Target, molybdopterin synthase catalytic subunit (bacterial): MRVRVQREDFDPGAEIAALTDGRTDIGAVVSFTGLVRARNEAAGVAAMTLEHYPGMTERELERIVAQAEDRWPLQGVRVIHRYGTLYPGDRIVLVVTASAHRAAAFEAADFLMDYLKTRAPFWKLEDREDGQTWVAARDSDDTAAERWRNTPPESA

Starting antibody Fv, numbered sequentially along its heavy (H:) and light (L:) chains: VH: QVQLQQWGAGLLKPSETLSLTCAVYGVFFSDDYWYWIRQPPGKGLEWIGEINLEEYTRYNPSLKSRVTISVDTSKNQFSLKLSSVTAADTAVYYCARLYFEFSDGVYLYSDIWGQGTMVTVSS VL: DIQMTQSPSSLSASVGDRVTITCRASQSISSYLNWYQQKPGKAPKLLIYAASSLQSGVPSRFSGSGSGTDFTLTISSLQPEDFATYYCQQTYIPQWTFGQGTKLEIK

In silico complex, binder last:
């Protein structure tokens, strides 16, 4: 399944292998793995809890992946996003793009990450040494998502 | 078009359980969440909790110990139970849709509301 | 939690007046702000979402503006049916907090 929203960890290597196995039309694979950092603020971060809207989140991620497939000649896409309680060093998100061409794979992965940062409906509660704080998981910088609104599809 | 019709008992004694039902008529959207919100007389709106058709729930932390929201998908209905009521629970209770618009951001808003049920907790 | 403070808490105006209601968030909420109108005995009605996007079927005399912490609802020429209580709501961080309301009365 190309889009998953789950509590469980994932294996980036296994996901790349699953996407490329038995294929000879792929010339490039790009992957991005997001991780929980130990230092987020002056007080530090011991853990965070991600919440989302089940059903709604998965459908929106499928829509964004479909947009990437319309813009670039992709042979495969994998997007996995975790929710629940996460600790420093835990994997949060995986984006994998596969294409015959390096540029398409890189640009599609960057596009998907920019959208995930601005449009994925995740909220987080961070456990800190000075107490718990709600933070938006989405990036409030609309400029990143806007740069892709006007970028035409490009043949490889 | 989507319409919400709500019902339930409007007069309760302290310690009783409030029970309200909301029926959803019209076209259903798979992305929708459905919620309960209340408004004490002459005061503002307080979100109670929400549910989707797959029974994922989220509750206001201040009410969580007393609140249960459930759905009956065969009847396109969802319901609210609030236990151990007191006079502080006197309010108009509304059911509503939480709509998600995915455009250049994630915008949440409530475009469809039930007619409201006045609930009075007598003393 | 984000606190939403509306000003004024009430005002009186005449038909035809330009009316401005403000809403201030205790922290930046970008443009994740809605405006609702509520008449006595009725459920709230959505007017504006995303700070400035007019909901379908809402008259064009209503407009919203602002971003960050300061937001404004404007009624360009007040009509008899506009006397109501108006609420802002943030949808940036749970719990989707509402303002305390602004009551608009006939003068």
């Amino acid at each position: 399944m190309r889009v998953r929203v789950q509590r469980e960890d994932f294996d980036p290597g296994a996901e790349i292998a699953a996407l490329t196995d038995g294929r000879t039309d792929i010339g490039a694979v790009v992957s991005f793995t997001g991780l929980v950092r130990a230092r987020n603020e002056a007080a530090g971060v011991a853990a965070m809890t991600l919440e989302h809207y089940p059903g709604m989140t998965e459908r929106e991620l499928e829509r964004i992946v479909a947009q990437a497939e319309d813009r670039w000649p992709l042979q495969g896409v994998r997007v996995i996003h975790r929710y629940g309680t996460l600790y420093p060093g835990d994997r949060i998100v995986l984006v994998v793009t596969a294409s015959a061409h390096r540029a398409a794979a890189f640009e599609a992965a960057d596009f998907l990450m920019d959208y995930l940062k601005t449009r994925a409906p995740f909220w987080k509660l961070e456990d800190r040494e000075d107490g718990q704080t709600w933070v938006a998981a989405r990036d409030s910088d609309d400029t990143a998502a806007e740069r892709w609104r006007n970028t035409p599809p490009e043949s490889a | 078009q989507v319409q919400l019709q709500q019902w339930g008992a409007g007069l309760l004694k302290p310690s009783e359980t409030l029970s309200l039902t909301c029926a959803v008529y019209g076209v259903f959207f798979s992305d929708d969440y459905w919620y309960w919100i209340r408004q004490p007389p002459g005061k503002g709106l307080e979100w109670i909790g929400e549910i989707n058709l797959e029974e994922y729930t989220r509750y206001n932390p201040s009410l969580k110990s007393r609140v249960t929201i459930s759905v009956d998908t065969s009847k396109n209905q969802f319901s609210l139970k609030l236990s151990s009521v007191t006079a502080a629970d006197t309010a108009v209770y509304y059911c509503a849709r939480l709509y998600f618009e995915f455009s250049d951001g994630v915008y949440l808003y409530s475009d469809i509301w039930g007619q409201g049920t006045m609930v009075t907790v007598s003393s | 939690d984000i606190q939403m403070t509306q000003s004024p808490s009430s005002l009186s105006a005449s038909v035809g007046d330009r009316v401005t209601i403000t809403c201030r968030a205790s922290q930046s909420i970008s443009s994740y702000l809605n405006w609702y109108q509520q008449k006595p005995g009725k459920a709230p009605k959505l007017l504006i979402y995303a700070a400035s996007s007019l909901q379908s079927g809402v008259p064009s005399r209503f407009s919203g503006s602002g971003s960050g912490t300061d937001f404004t609802l404007t009624i360009s020429s007040l009509q008899p049916e506009d006397f109501a209580t108006y609420y802002c709501q943030q949808t940036y961080i749970p719990q989707w907090t509402f303002g305390q309301g602004t009551k608009l009365e006939i003068k």

All structures here are computed, and effects on binding are estimated from their interfaces rather than measured.

## Step 1

H:p.Gly105Arg and L:p.Pro94Ile change both CDR3 loops. H:Gly105 grazes the target's Arg119, and L:Pro94 rests on its Trp123 (unprefixed residues always belong to the target). The pair outperforms the starting design in silico and becomes the parent.

H:Arg105 forms a salt bridge with Asp142. L:Ile94 packs against Glu51, Trp123 and Leu125 and makes a backbone-to-backbone hydrogen bond with Lys124. The added charge pair and the broader packing could each contribute.

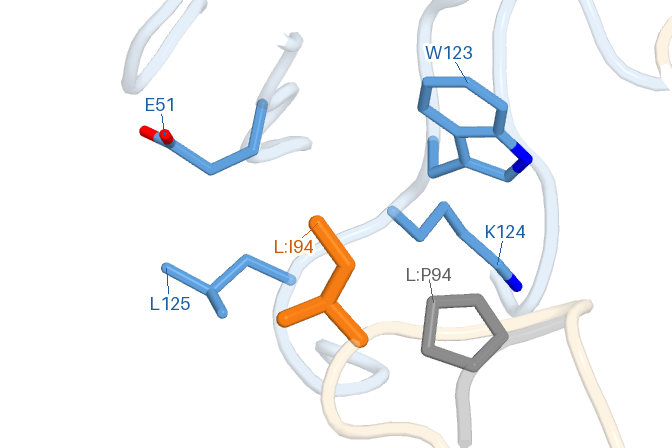
L:p.Pro94Ile beside Glu51, Trp123, Lys124 and Leu125, with the old side chain gray, the new one orange and the target blue. Dashes in these pictures mark polar contacts in a single prediction; the text counts only contacts that most of the models share.

## Step 2

H:p.Tyr56Arg replaces a CDR-H2 ring that lies against Pro54. The substitution is expected to reduce affinity sharply and is dropped.

H:Arg56 still reaches Pro54, but the H:Glu54 salt bridge to Arg59 and some CDR-H3 packing on Trp123 disappear. A flat aromatic face probably suits the proline better than a flexible, charged chain does.

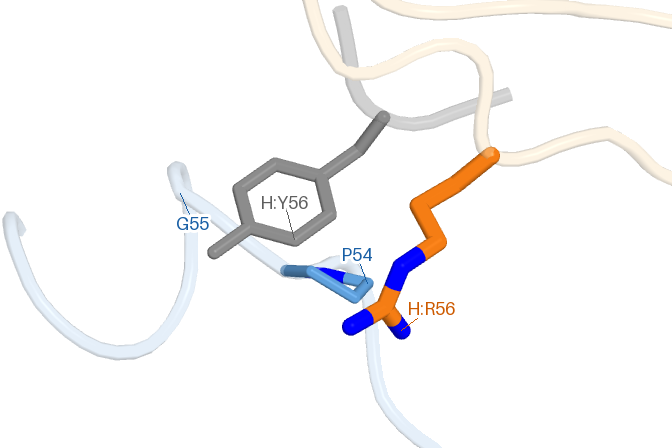
H:p.Tyr56Arg with Pro54 and Gly55.

## Step 3

L:p.Ile93Ser shrinks a CDR-L3 residue that packs on Glu126. This variant outperforms the parent in silico and takes its place.

L:Ser93 sits against Trp134, which also gains packing from L:Ile2 and a backbone hydrogen bond from L:Gln27. H:Asp31 picks up a salt bridge to Arg63, although hydrogen bonds to Tyr53 are lost. The smaller side chain may let the light chain settle closer around Trp134.

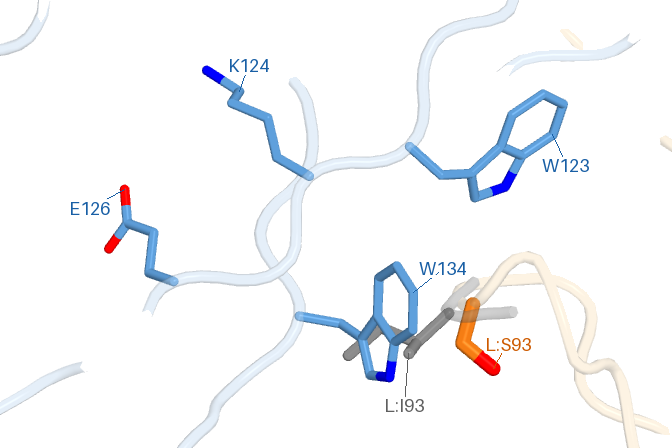
L:p.Ile93Ser with Trp123, Lys124, Glu126 and Trp134.

## Step 4

L:p.Ile94Pro restores the original proline where isoleucine now touches Glu51, His52, Tyr53, Trp123 and Trp134. The reversion underperforms in silico, so isoleucine stays.

Proline no longer reaches His52 or Tyr53, and L:Gln27 stops packing on Trp134. Isoleucine seems to fill this largely aromatic patch better in this parent.

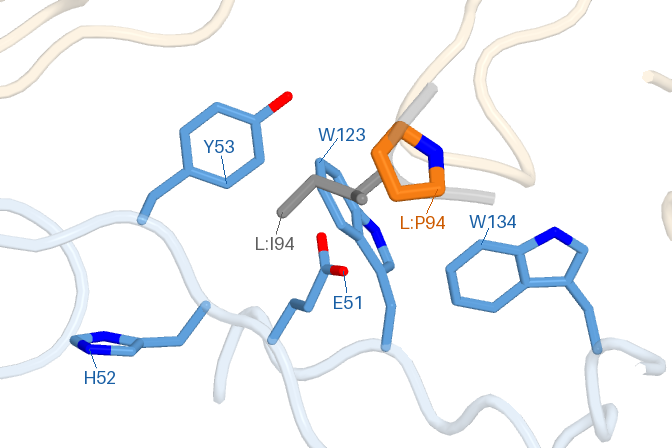
L:p.Ile94Pro among Glu51, His52, Tyr53, Trp123 and Trp134.

## Step 5

H:p.Leu108Met, L:p.Ser28Asn and L:p.Tyr92Ile come together. H:Leu108 packs on Tyr53 and Trp123, and L:Ser28 has no consistent partner. L:Tyr92 lies along Trp134, Val135 and Ala136, hydrogen bonding to their stretch of backbone. The combination is expected to enhance affinity, and all three are carried forward.

H:Met108 keeps the same partners, L:Asn28 brushes Trp134, and L:Ile92 packs only on Trp134. Meanwhile H:Phe100 and H:Val106 close onto Trp123, and the H:Ser30 backbone bonds to Arg59. Better packing around Trp123 may outweigh the lost tyrosine contacts, though no single substitution can be credited.

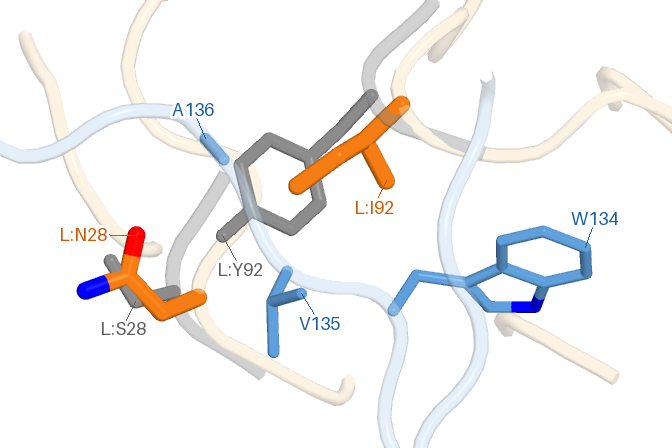
L:p.Tyr92Ile and L:p.Ser28Asn with Trp134, Val135 and Ala136.

## Step 6

This step combines H:p.Ser30Trp, H:p.Asp104Ser and L:p.Ile94Leu. H:Ser30 bonds to Arg59 through its backbone, H:Asp104 skims Thr118, Arg119, Asp142 and Arg149, and L:Ile94 packs on Glu51, His52, Tyr53 and Trp123. In silico the variant underperforms by a wide margin, and it is discarded.

H:Trp30 keeps the backbone bond, H:Ser104 stays peripheral, and L:Leu94 trades His52 for Trp134. H:Asp31 comes off Met56. These modest shifts do not explain so large a drop.

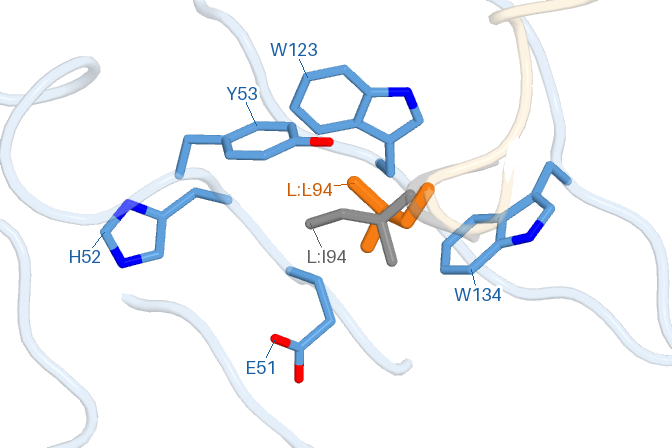
L:p.Ile94Leu among Glu51, His52, Tyr53, Trp123 and Trp134.

## Step 7

H:p.Glu54Asp shortens the CDR-H2 acid paired with Arg59, while L:p.Ile94Pro again alters the residue on Glu51, His52, Tyr53 and Trp123. Predicted affinity is essentially unchanged, and the parent is retained.

H:Asp54 preserves the salt bridge. L:Pro94 exchanges His52 for Trp134, and the L:Thr91 backbone bond to Trp123 goes. Unlike in step 4, proline still reaches Tyr53, so its cost may depend on its neighbors or be offset by the aspartate.

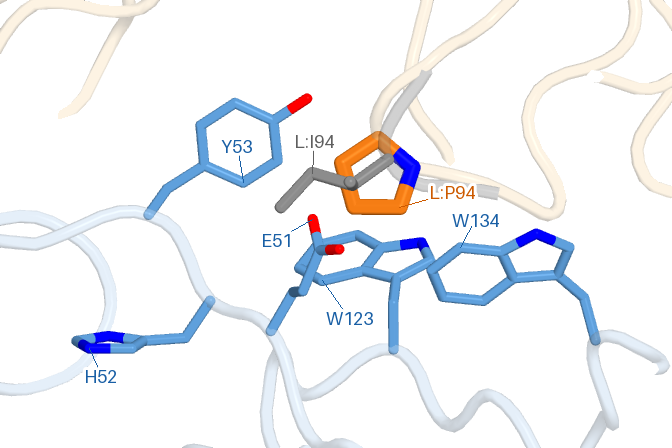
L:p.Ile94Pro with Glu51, His52, Tyr53, Trp123 and Trp134.

## Step 8

H:p.Tyr56Lys, H:p.Arg58Ile and H:p.Phe100Glu alter the heavy chain's contact surface. H:Tyr56 covers Pro54, H:Arg58 bonds to the His52 backbone, and H:Phe100 nestles against Tyr53, Met56 and Trp123. A large reduction in affinity is expected, and none is kept.

The variant cannot be placed reliably on the target, so its contacts are unknown. Burying a carboxylate among hydrophobic residues is a plausible cause, as is losing the ring at H:56.

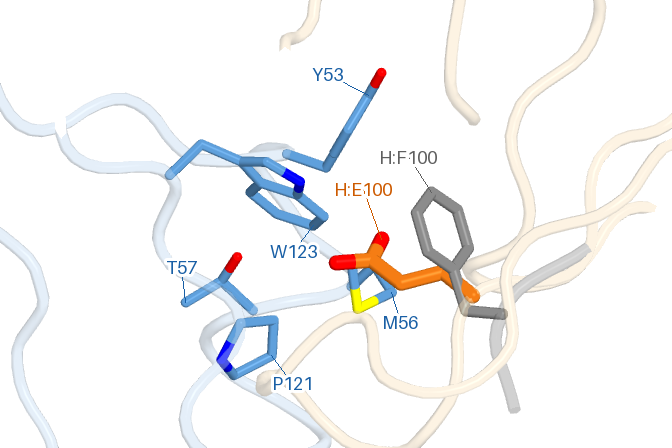
H:p.Phe100Glu, laid onto the parent's pose, with Tyr53, Met56, Thr57, Pro121 and Trp123.

## Step 9

H:p.Phe102Lys puts a charge where a CDR-H3 ring touches Met56, Glu60 and Pro121. The result is on a par with the parent in silico and is not adopted.

H:Lys102 packs on Met56 and Glu60, loses Pro121 and approaches the similarly charged Arg63. Its methylene chain may stand in for part of the ring, with attraction to Glu60 perhaps balancing the repulsion.

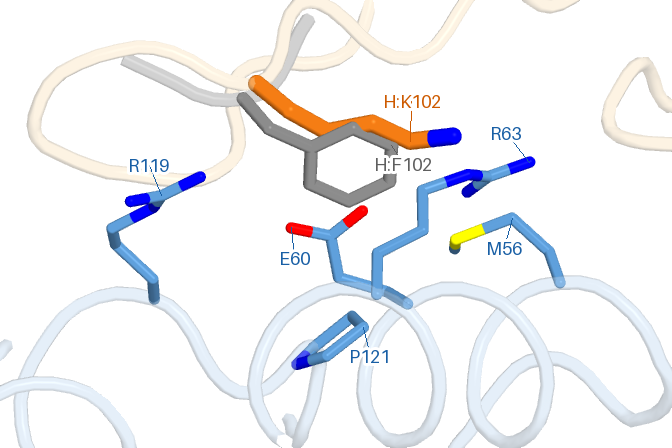
H:p.Phe102Lys with Met56, Glu60, Arg63, Arg119 and Pro121.

## Step 10

L:p.Ser30Thr adds a methyl group to a CDR-L1 residue in glancing contact with Ala136. No real change in affinity is expected, and serine remains.

Threonine is just as marginal, which probably explains the indifference. A new bond from the L:Ile94 backbone to Tyr53 brings no evident benefit.

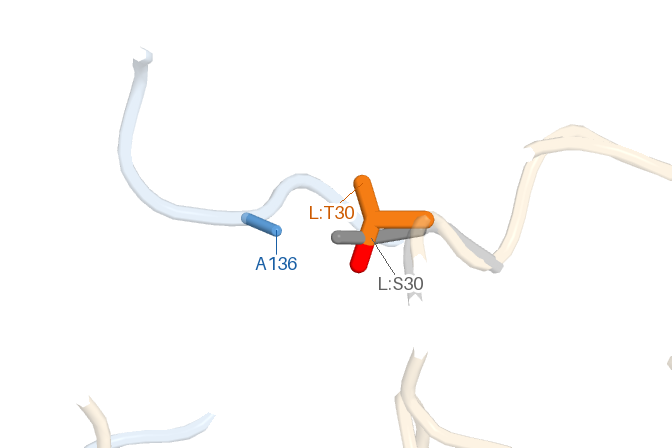
L:p.Ser30Thr next to Ala136.

## Step 11

H:p.Phe100Tyr, H:p.Asp104Ala and H:p.Arg105Asn all fall in CDR-H3. H:Phe100 packs on Tyr53, Met56 and Trp123, and H:Asp104 lightly touches the area around Arg119. H:Arg105 pairs with Asp142, rests on Ala137 and bonds to its backbone. The set heavily underperforms in silico and is left behind.

H:Tyr100 contacts Met56 and Glu60, abandoning both aromatic partners, perhaps because its hydroxyl fits poorly there. H:Ala104 only grazes Arg119, and the neutral H:Asn105 cannot make the salt bridge. Lost aromatic packing and lost charge pairing could both matter.

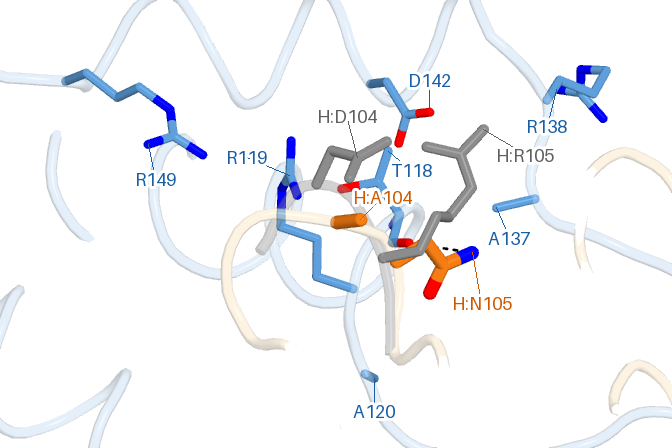
H:p.Arg105Asn and H:p.Asp104Ala with Thr118, Arg119, Ala137, Asp142 and Arg149.

## Step 12

H:p.Met108Phe and L:p.Ile92Tyr introduce rings where methionine contacts Tyr53 and Trp123 and isoleucine contacts Trp134. Together they are expected to reduce affinity, so the parent stands.

L:Tyr92 regains Val135 and Ala136, but H:Phe108 loses Tyr53. H:Phe100 also leaves Trp123, and H:Arg105 loses its bond to Ala137. The added bulk may disturb the seating of CDR-H3.

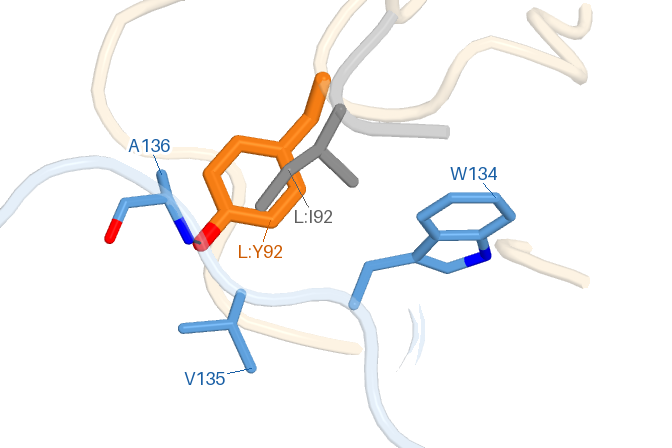
L:p.Ile92Tyr along Trp134, Val135 and Ala136.

## Step 13

H:p.Tyr33Pro and H:p.Glu50Asp change residues that both pack on Tyr53, with H:Tyr33 also bonding to the Pro54 backbone. The pair underperforms in silico and is set aside.

H:Pro33 still meets Tyr53 but has no hydroxyl for that bond, and the shorter H:Asp50 hardly reaches the ring. H:Leu98 loses Tyr53 too. Although H:Arg58 moves onto it, the pocket around this tyrosine probably loosens.

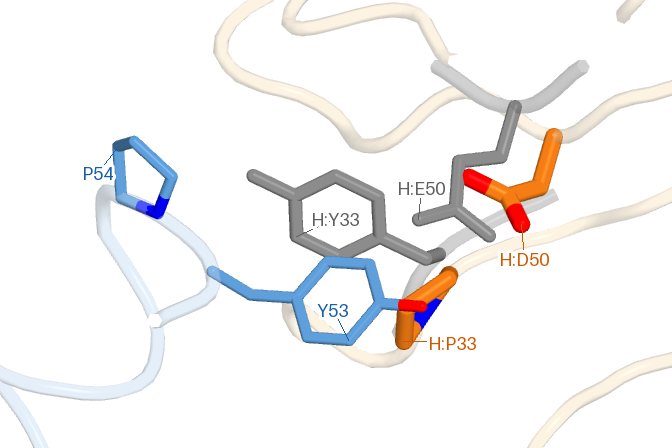
H:p.Tyr33Pro and H:p.Glu50Asp with Tyr53 and Pro54.

## Step 14

H:p.Val106Leu and L:p.Ser93Phe enlarge a valine lying on Arg119, Pro121 and Trp123 and a serine lying on Trp134. Affinity is expected to fall steeply, and neither substitution goes forward.

H:Leu106 loses Arg119, while L:Phe93 spreads over Glu51, Trp123 and Trp134. H:Arg58 gains a salt bridge to Glu51, but H:Phe100 leaves Trp123 and CDR-H1 loses contacts with Met56 and Arg59. Crowding at L:93 would fit step 3, though the leucine may share responsibility.

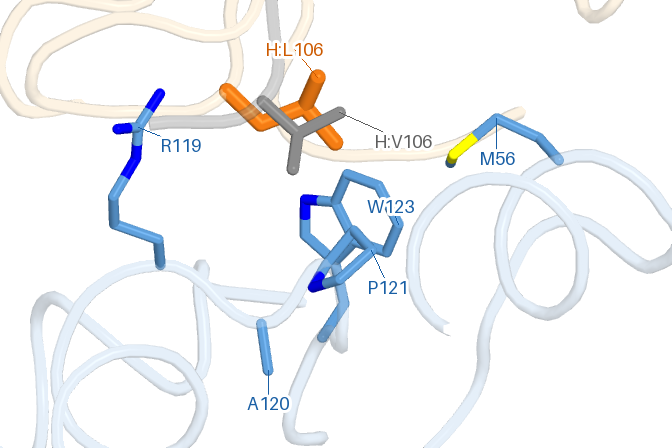
H:p.Val106Leu with Met56, Arg119, Ala120, Pro121 and Trp123.

## Step 15

L:p.Ile92Ser swaps the branched side chain on Trp134 for a small polar one. Reduced affinity is expected, and isoleucine is kept.

Serine makes only faint contact with Trp123 and Trp134. The heavy chain also loses packing on Met56 and Trp123 and its bond to Ala137. This position appears to need enough nonpolar surface to cover the indole.

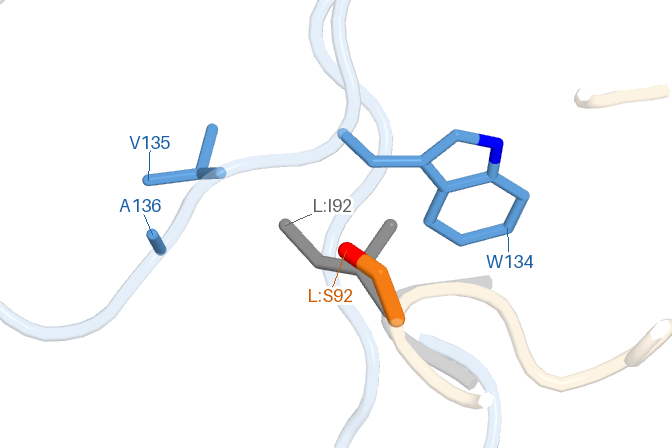
L:p.Ile92Ser with Trp134, Val135 and Ala136.

## Step 16

H:p.Arg105Lys changes the basic residue that engages Ala137 and Asp142. The variant performs much like the parent in silico, and arginine stays.

Lysine keeps the Asp142 salt bridge while giving up Ala137, suggesting that a positive charge with enough reach matters more than the guanidinium group itself.

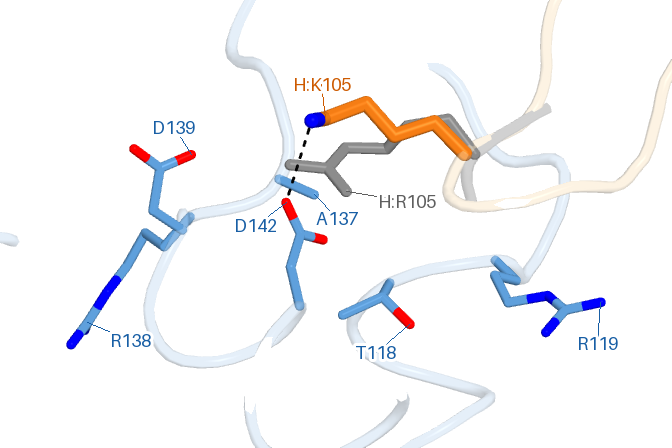
H:p.Arg105Lys with Arg119, Ala137, Arg138, Asp139 and Asp142.

## Step 17

H:p.Asp31Tyr, H:p.Asn52Phe and L:p.Ile94Leu are made together. H:Asp31 packs on Met56 and pairs with Arg59 and Arg63. H:Asn52 bonds to the Pro54 backbone, and L:Ile94 contacts Glu51, His52, Tyr53 and Trp123. This variant greatly underperforms the parent in silico and is not kept.

H:Tyr31 finds no stable partner, H:Phe52 trades its hydrogen bond for packing on Gly55, Met56 and Arg59, and L:Leu94 retains isoleucine's partners. The H:Glu54 salt bridge breaks as well. Leaving the helix's arginines without their acidic partners is a likely cause.

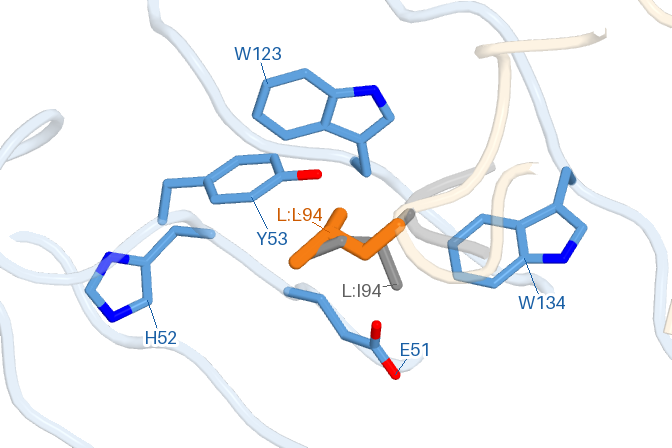
L:p.Ile94Leu with Glu51, His52, Tyr53, Trp123 and Trp134.

## Final design

The best design is the parent from step 5, which far outperforms the start in silico and has a confidently predicted interface. It carries H:p.Gly105Arg, H:p.Leu108Met, L:p.Ser28Asn, L:p.Tyr92Ile, L:p.Ile93Ser and L:p.Pro94Ile.

Final sequences: VH: QVQLQQWGAGLLKPSETLSLTCAVYGVFFSDDYWYWIRQPPGKGLEWIGEINLEEYTRYNPSLKSRVTISVDTSKNQFSLKLSSVTAADTAVYYCARLYFEFSDRVYMYSDIWGQGTMVTVSS VL: DIQMTQSPSSLSASVGDRVTITCRASQNISSYLNWYQQKPGKAPKLLIYAASSLQSGVPSRFSGSGSGTDFTLTISSLQPEDFATYYCQQTISIQWTFGQGTKLEIK

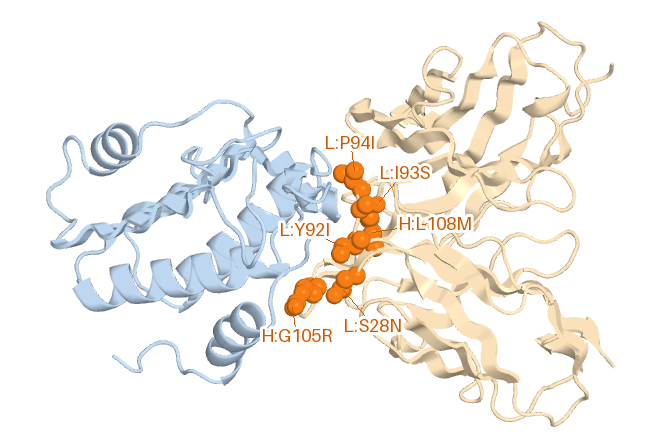
The final complex, with the target pale blue, the binder pale orange and side chains that differ from the start as orange spheres.

## What the target wants

The predictions favor close hydrophobic packing around Tyr53, Met56 and Trp123, supplied by H:Phe100, H:Val106, H:Met108 and L:Ile94. Pro54 is served by an aromatic face at H:56 and backbone-directed hydrogen bonds from H:Tyr33 and H:Asn52. Against Trp134, they favor a medium aliphatic residue at L:92 beside a small one at L:93.

Around this core they favor complementary charges: acids at H:31 and H:54 facing Arg59 and Arg63, and arginine or lysine at H:105 facing Asp142. H:102 tolerates lysine, and L:30 tolerates threonine.

The clearest things to avoid are arginine at H:56, serine at L:92 and, less consistently, proline at L:94. Evidence from combined substitutions also argues against polar groups at H:100, extra bulk around the tryptophans, and removing the salt bridges or the hydrogen bonds to Pro54.